# Mutational analysis of a nanobody designed against an RNA methyltransferase

The target was an RNA methyltransferase from Actinomycetota.

Target sequence: MAYDMQLASRVREIFADGPPVLERAMFGGLAFLVAGKIAVAASAQGGLLVRVGAARAEEIVRTTAARPMQMGERIVRGWVHVDAEHVSSRHQLAEWIDVGIDSATSG

Starting nanobody (both chains numbered sequentially, without an antibody scheme): QVQLVESGGGLVQPGGSLRLSCAASGFDFSRTSMNWVRQPPGKGLEWVSDILPFTGYTTYADSVEGRFTIIRDNDKKMVYLQMTSLKTEDTAVYYCARGGGPGLPPGDISGLAYEGQGTQVTVSS

Predicted complex (target, then binder):
């Protein structure tokens, strides 16, 4: 199993009324692409991977429950990992997805 | 400069309807979550609803769900609150506010940014 299927289904539901989205099995899970860029991904290790951009990542990690995204021992700059318990509500999930879309479409 | 100008309040009977408007300027409205918050007489601020900028996802306080609808128009930089089935407990000054960011629970008013004077809604028979 390459990603959290229940989380992926919930992400898909949020995108239903949002911008066009493409799904790809990549980036350590199921990636959701907006305008050709990965906005978020349902991680194979659970939780949500969110594109936030390098400029905002430090503040987001400092002020939220998100942590820097890691692939092995490497920190993936501009990305955060939000554990499943912190996207358990539909509102929490929608808000993180909006951050990912903003980052993917604004630059 | 950031401005939020609320309007559309008034005196209405229980069961009636009103639509509030919020005109926004001075910030990137299309990338900002927007909220309605109200202050009943002699009480503190009470969160009402929000709407997210990209997914369009909306959330409501339990006390208004099913009766109120938040709407945004990015082209006009407007947020609306369509209120129906109004009750006396809906009497309050209503404010629109810019959102505080991800990771905050729904209804957390401490992170919101307020710039307007609000609009009075009075529900009385």
């Amino acid at each position: 199993m390459a990603y959290d299927m229940q989380l992926a289904s919930r992400v898909r539901e949020i995108f239903a009324d949002g911008p066009p989205v493409l799904e790809r099995a990549m980036f350590g899970g199921l990636a959701f692409l907006v305008a050709g860029k990965i906005a978020v991904a349902a991680s194979a290790q659970g939780g949500l991977l969110v594109r936030v951009g390098a400029a905002r990542a430090e503040e987001i990690v400092r002020t939220t429950a998100a942590r820097p995204m890691q692939m092995g021992e490497r920190i993936v700059r501009g990305w955060v990992h939000v554990d499943a318990e912190h996207v358990s509500s539909r509102h929490q999930l929608a808000e993180w997805i909006d951050v990912g879309i903003d980052s993917a479409t604004s630059g | 400069q950031v401005q939020l100008v609320e309007s559309g309040g008034g005196l209405v009977q229980p069961g009636g309807s009103l639509r509030l408007s919020c005109a926004a300027s001075g910030f990137d409205f299309s990338r900002t979550s927007m909220n309605w918050v109200r202050q009943p007489p002699g009480k503190g601020l009470e969160w009402v609803s929000d709407i997210l900028p990209f997914t369009g996802y909306t959330t409501y306080a339990d006390s208004v769900e099913g009766r109120f609808t938040i709407i945004r128009d990015n082209d006009k930089k407007m947020v609306y609150l369509q209120m129906t089935s109004l009750k006396t407990e809906d009497t309050a000054v209503y404010y629109c506010a810019r959102g505080g960011g991800p990771g905050l629970p729904p209804g957390d008013i401490s992170g919101l940014a307020y710039e307007g004077q609000g609009t009075q809604v009075t529900v009385s028979s």

All structures and binding outcomes below were predicted by computation, and none was measured.

## 1. Phe54Asp

Predicted binding worsened sharply with Phe54Asp, in the binder's CDR2. Phe54 had rested against target Asp98, Ile101 and Asp102, with its backbone hydrogen-bonded to Asp98, whereas the mutant could not be placed reliably on the target. Replacing the ring with a carboxylate beside these aspartates probably both removed packing and introduced repulsion. The starting design remained the incumbent, the best design so far.

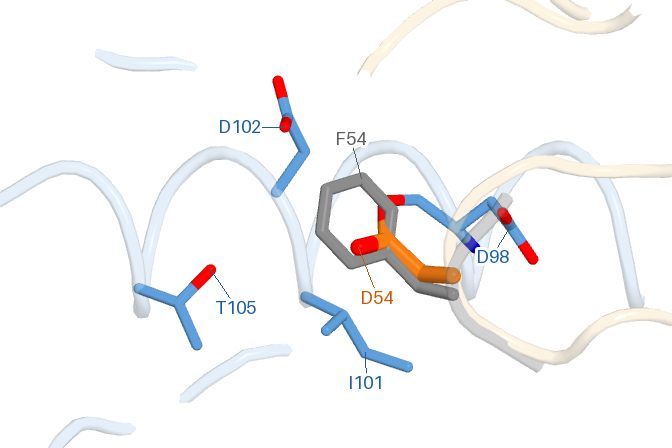
Phe54Asp, with the old side chain in gray, the new one in orange, and target Asp98, Ile101, Asp102 and Thr105 in blue. Dashes in these pictures mark polar contacts in a single prediction; the description keeps to bonds found in a majority of the models.

## 2. Arg31His

The computed outcome for Arg31His, in CDR1, was a loss against the incumbent. Arg31 had formed a salt bridge with target Asp102 and a hydrogen bond to Ser106. Histidine, which is shorter and mostly uncharged, only grazed those residues, suggesting that reach and positive charge mattered here.

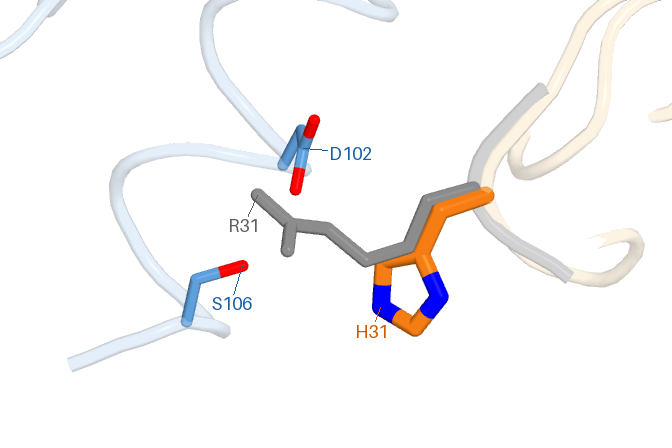
Arg31His beside target Asp102 and Ser106.

## 3. Pro53Asn

The CDR2 mutant Pro53Asn looked like a step backward in the model. Proline's packing against target Asp98 gave way to a backbone hydrogen bond to the same residue, and binder Arg31 gained hydrogen bonds to target Thr105 and the Asp102 backbone. These additions may not have compensated for the fit or loop rigidity that proline provided.

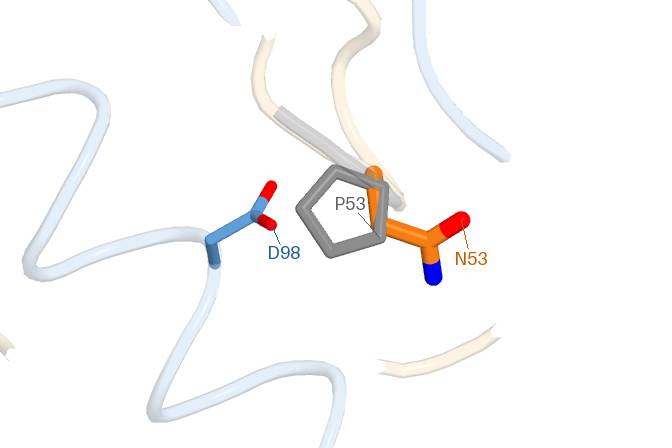
Pro53Asn beside target Asp98.

## 4. Leu52Tyr

For Leu52Tyr, in CDR2, predicted binding was lower. Like leucine, tyrosine lay against target Ala94, Glu95 and Asp98. It added a hydrogen bond to target His91, but binder Thr59 lost its contact with that histidine, so the larger side chain may have disturbed the neighboring fit.

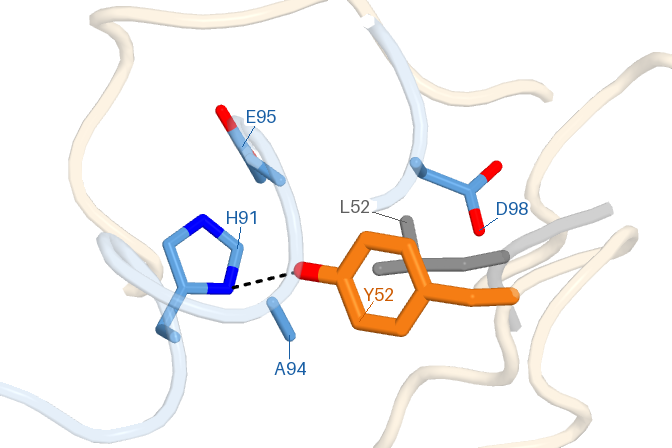
Leu52Tyr with target His91, Ala94, Glu95 and Asp98.

## 5. Thr55Asn

The modeled complex suggested that Thr55Asn, also in CDR2, loosened binding. Asparagine kept threonine's contact with target Ile14 and its side-chain and backbone hydrogen bonds to Asp98. It gained a hydrogen bond to the backbone of target Ala94 but no longer packed against Asp98. The small, branched threonine possibly suited this partly nonpolar site better than an amide did.

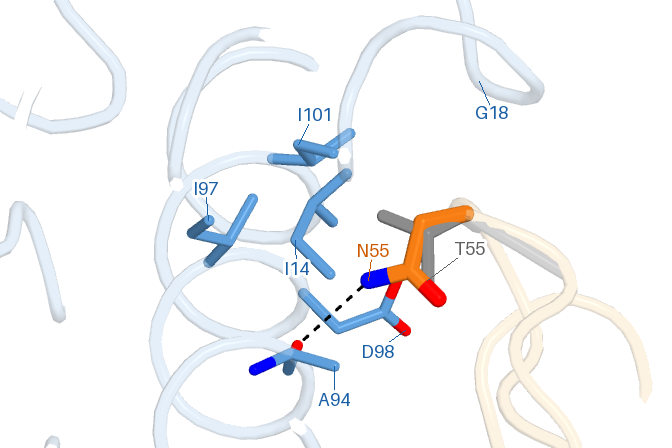
Thr55Asn among target residues including Ile14, Ala94 and Asp98.

## 6. Leu52Lys and Pro53His

After Leu52Lys and Pro53His together, the binder showed a loss in predicted affinity. Lys52 retained leucine's contacts and added a salt bridge to target Glu95, while His53 stayed against target Asp98 and hydrogen-bonded to it. However, binder Thr55 lost its side-chain hydrogen bond to Asp98, and binder Pro106 shifted from target His91 to Gln92. The loss could not be assigned to either mutation alone.

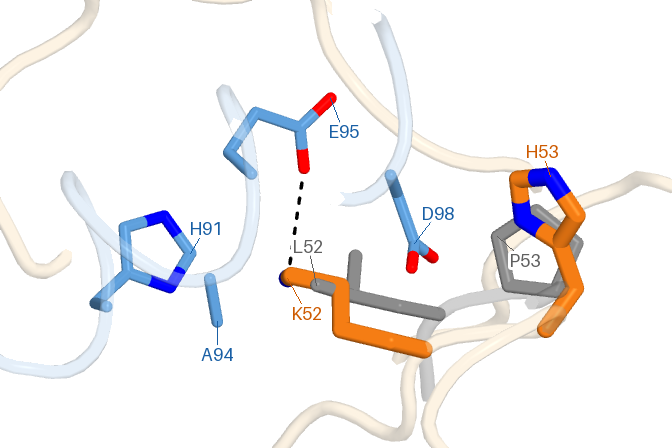
Leu52Lys and Pro53His with target His91, Ala94, Glu95 and Asp98.

## 7. Gly101Arg

Predicted binding improved with Gly101Arg. Binder Gly101 had only brushed target Glu95, and arginine made similarly marginal contact with Glu95 and Thr63. Elsewhere, binder Arg31 gained hydrogen bonds to target Thr105 and the Asp102 backbone. The local contacts did not explain the gain, although an added positive charge may have complemented the acidic target surface. This mutant became the incumbent.

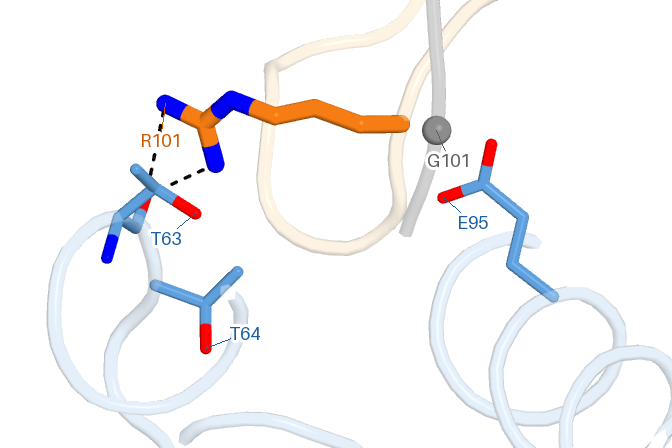
Gly101Arg near target Thr63, Thr64 and Glu95.

## 8. Phe54His

Against the new incumbent, the computed outcome for Phe54His was essentially unchanged. Histidine preserved the contacts with target Asp98, Ile101 and Asp102 and added a hydrogen bond to Asp102. Binder Arg31 lost its newly gained hydrogen bonds, and binder Thr55 lost its packing against Asp98. These changes may have offset one another, and the incumbent was retained.

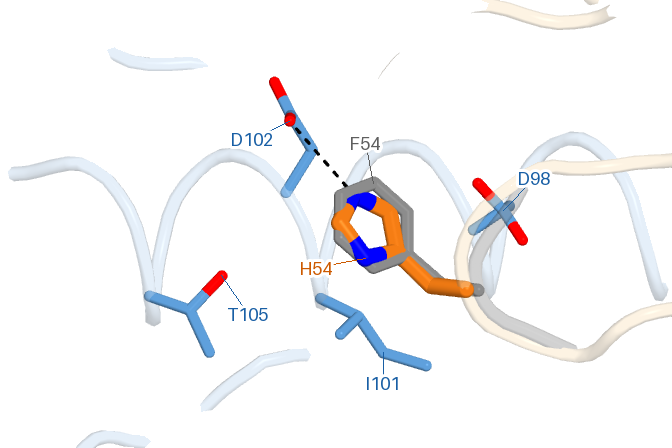
Phe54His with target Asp98, Ile101, Asp102 and Thr105.

## 9. Phe54Ile

The Phe54Ile mutant looked like a setback in the prediction. Isoleucine touched the same target residues as phenylalanine and kept the backbone hydrogen bond to target Asp98. Binder Asp50 gained packing against target His91, but binder Pro53 lost its contact with Asp98 and Arg31 lost the hydrogen bonds from round 7. A branched aliphatic group probably fitted this helical surface less well than a flat ring.

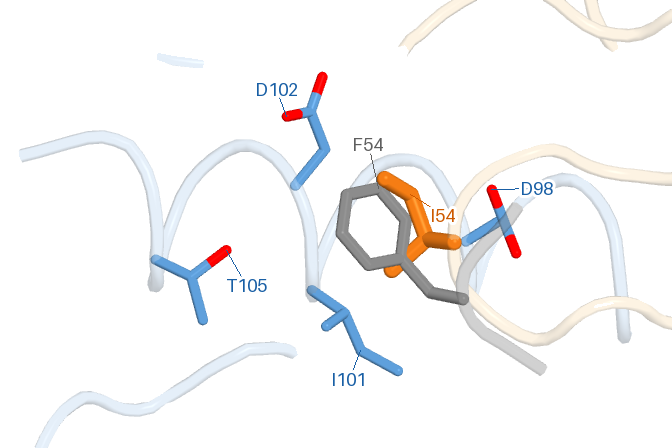
Phe54Ile with target Asp98, Ile101, Asp102 and Thr105.

## 10. Phe54Tyr

For Phe54Tyr, predicted binding was steady. Tyrosine reproduced phenylalanine's contacts and added a hydrogen bond to target Asp102, while binder Arg31 again lost its bonds to target Thr105 and the Asp102 backbone. As with histidine, keeping an aromatic ring appeared to matter more than adding a polar group. The mutation was not carried forward.

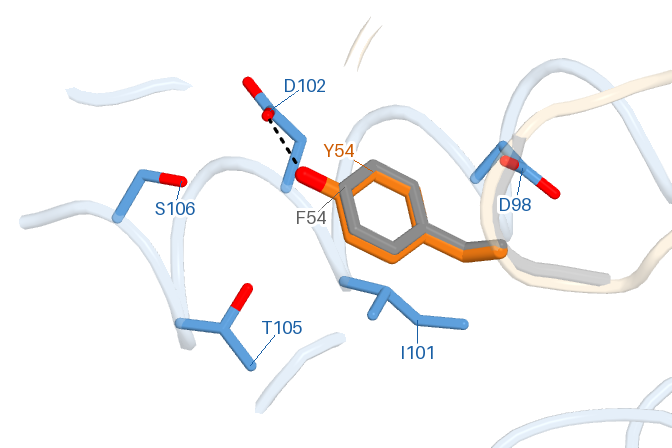
Phe54Tyr with target Asp98, Ile101, Asp102, Thr105 and Ser106.

## 11. Arg31Ser

The modeled complex indicated that Arg31Ser weakened binding. The incumbent's arginine formed a salt bridge with target Asp102 and hydrogen-bonded to that residue's backbone, to Thr105 and to Ser106. Serine retained only a glancing contact with Asp102, again pointing to a need for a long, cationic side chain.

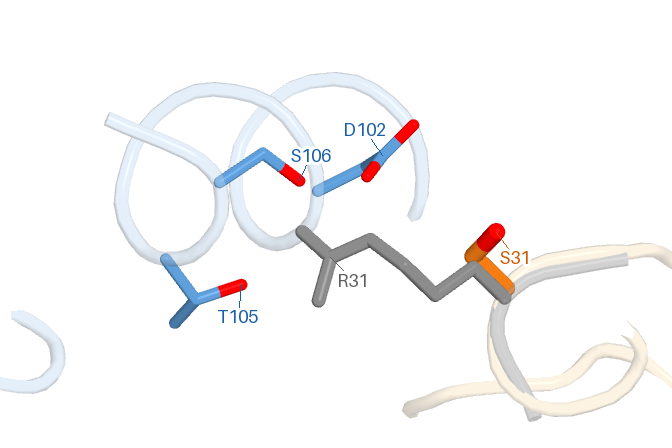
Arg31Ser beside target Asp102, Thr105 and Ser106.

## 12. Leu52Asn and Arg101Gln

After Leu52Asn and Arg101Gln, the binder showed a large loss in predicted affinity. No dependable binding geometry emerged, so the new contacts were unknown. The pair removed both the leucine that lay against target Ala94, Glu95 and Asp98 and the positive charge introduced in round 7. Either change could have contributed, and their effects were not separated.

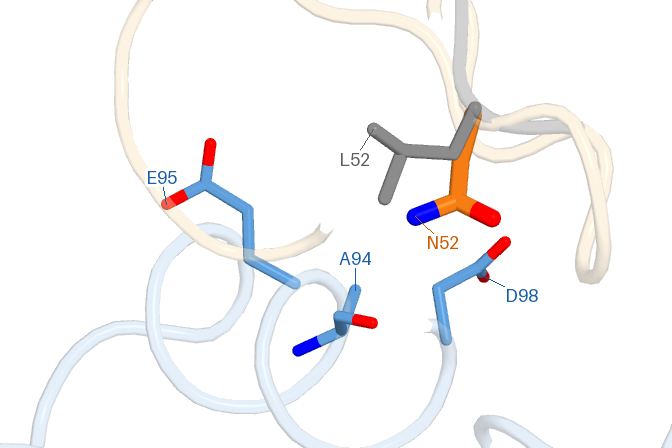
Leu52Asn, with the variant superposed on the earlier design's pose, beside target Ala94, Glu95 and Asp98.

## 13. Ser33Lys and Phe54His

Predicted binding improved with Ser33Lys and Phe54His together. Ser33, in CDR1, had made no consistent target contact, whereas lysine formed a salt bridge with target Glu95. His54 hydrogen-bonded to target Asp102, with the same losses at binder Arg31 and Thr55 as in round 8. Because Phe54His alone had been neutral on the same incumbent, the lysine was the likely source of the gain. Both mutations entered the incumbent.

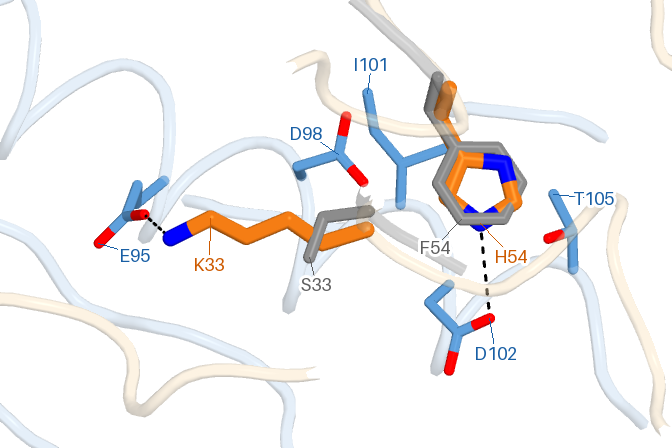
Ser33Lys and Phe54His with target Glu95, Asp98, Ile101, Asp102 and Thr105.

## 14. Tyr57Val

The computed outcome for Tyr57Val, in CDR2, was a gain over the incumbent. Tyrosine had leaned on target Arg90, His91 and Ala94. Valine kept Arg90 and Ala94 but contacted Ile14 in place of His91, and binder Thr59 lost a hydrogen bond to His91. A compact nonpolar side chain may have seated better against target Ile14 and Ala94. The mutation was carried forward.

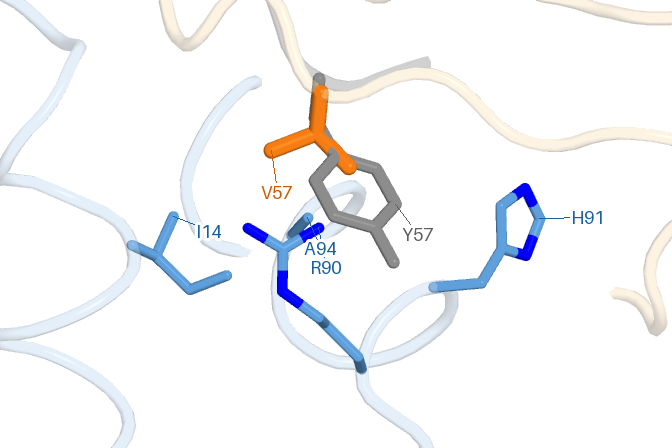
Tyr57Val with target Ile14, Arg90, His91 and Ala94.

## 15. Arg31Glu

The Arg31Glu mutant looked like a major step backward in the model. Arginine had paired with target Asp102 and rested against Ser106, whereas glutamate placed a negative charge close to Asp102. Turning attraction into repulsion probably explained why this loss was larger than those with histidine or serine.

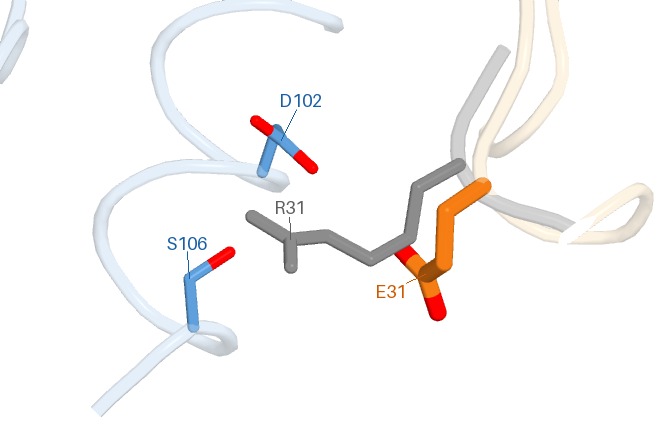
Arg31Glu beside target Asp102 and Ser106.

## 16. Arg31Ser

For Arg31Ser, now tested on the updated incumbent, predicted binding was lower. This time serine hydrogen-bonded to target Asp102, but the salt bridge and the contact with target Ser106 were gone. A neutral hydrogen bond apparently could not replace the charge pair.

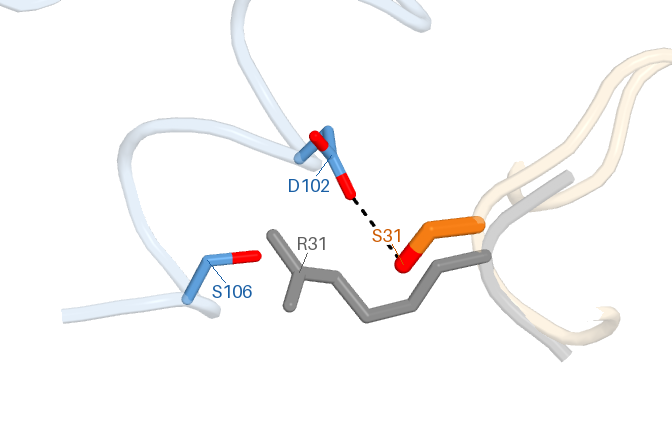
Arg31Ser beside target Asp102 and Ser106.

## 17. His54Asn

The modeled complex suggested that His54Asn loosened binding. Asparagine stayed against target Asp98 and Ile101 and made additional hydrogen bonds to the side chain and backbone of Asp98. However, it lost histidine's packing and hydrogen bond with target Asp102. This was consistent with a ring covering the site better than a small polar group.

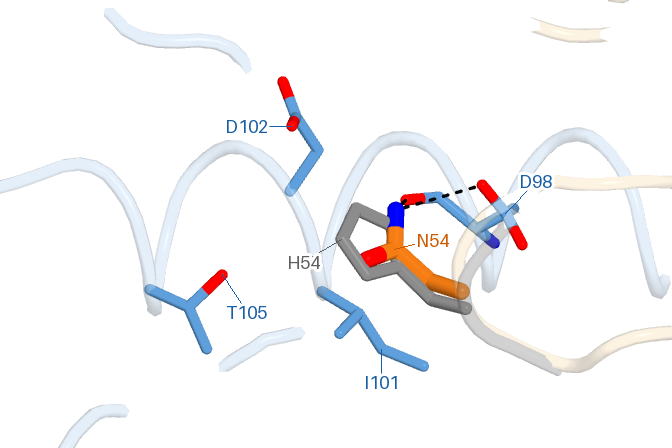
His54Asn with target Asp98, Ile101, Asp102 and Thr105.

## 18. His54Tyr

After His54Tyr, predicted affinity was about level with the incumbent's. Tyrosine maintained all of histidine's contacts, including the hydrogen bond to target Asp102, and binder Thr55 regained its packing against target Asp98. The aromatic residues again appeared interchangeable, and His54 stayed.

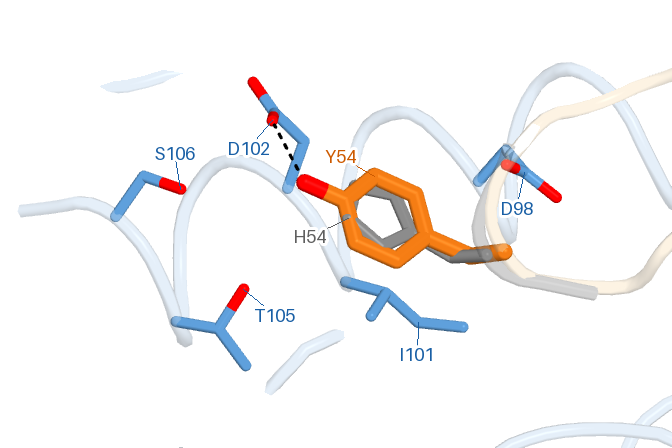
His54Tyr with target Asp98, Ile101, Asp102, Thr105 and Ser106.

## 19. Thr55Asn

Predicted binding worsened with Thr55Asn, as it had in round 5. Asparagine kept threonine's interactions with target Ile14 and Asp98, added packing against Asp98 and hydrogen-bonded to the Ala94 backbone. Binder Thr59 also regained its hydrogen bond to target His91. The contacts therefore did not explain the loss, although burying a more polar side chain beside Ile14 may have been costly.

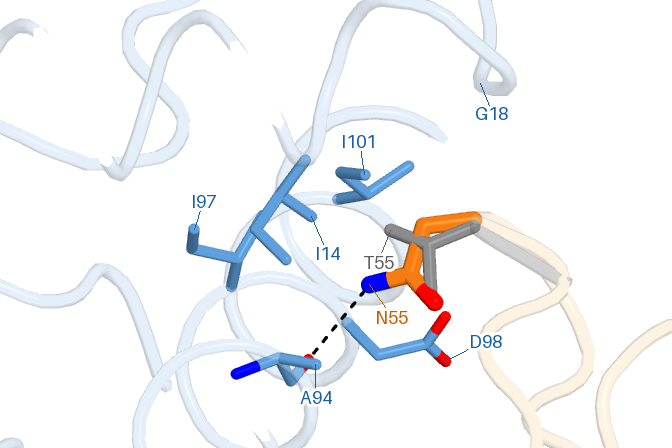
Thr55Asn among target residues including Ile14, Ala94 and Asp98.

## Final design and target preferences

The best design was the incumbent from round 14, carrying Ser33Lys, Phe54His, Tyr57Val and Gly101Arg. Its predicted binding was far better than that of the starting nanobody, and its interface was modeled with confidence.

Final sequence: QVQLVESGGGLVQPGGSLRLSCAASGFDFSRTKMNWVRQPPGKGLEWVSDILPHTGVTTYADSVEGRFTIIRDNDKKMVYLQMTSLKTEDTAVYYCARGGRPGLPPGDISGLAYEGQGTQVTVSS

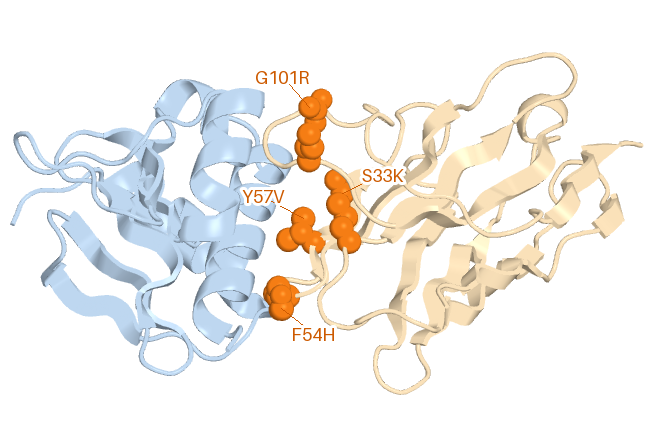
The whole final complex, with the target in pale blue, the binder in pale orange and the side chains that differ from the start as orange spheres.

The predictions favored a binder that brought positive charge to the acidic helical face formed by target Glu95, Asp98 and Asp102. Binder Arg31 paired with Asp102 and Lys33 with Glu95. Arginine at binder position 101 also helped, despite little direct contact.

In CDR2, the predictions favored an aromatic ring at position 54 across target Asp98, Ile101 and Asp102, with phenylalanine, histidine and tyrosine serving about equally. Binder Leu52 and Pro53 supplied nonpolar packing around Asp98, and Thr55 hydrogen-bonded to it while touching target Ile14. At position 57, compact valine was preferred to tyrosine. Binder Thr59 and Pro106 against target His91, and binder Pro102 against target Trp96 and Val99, completed the packing but were never varied. Nor was binder Asp50, which ended near the like charge of target Glu95.

The models argued most strongly against acidic residues at binder positions 31 and 54, and against combining Leu52Asn with Arg101Gln. They also disfavored shortening Arg31, removing the ring at 54, and replacing Leu52, Pro53 or Thr55 with the more polar residues tested, even when those made additional hydrogen bonds.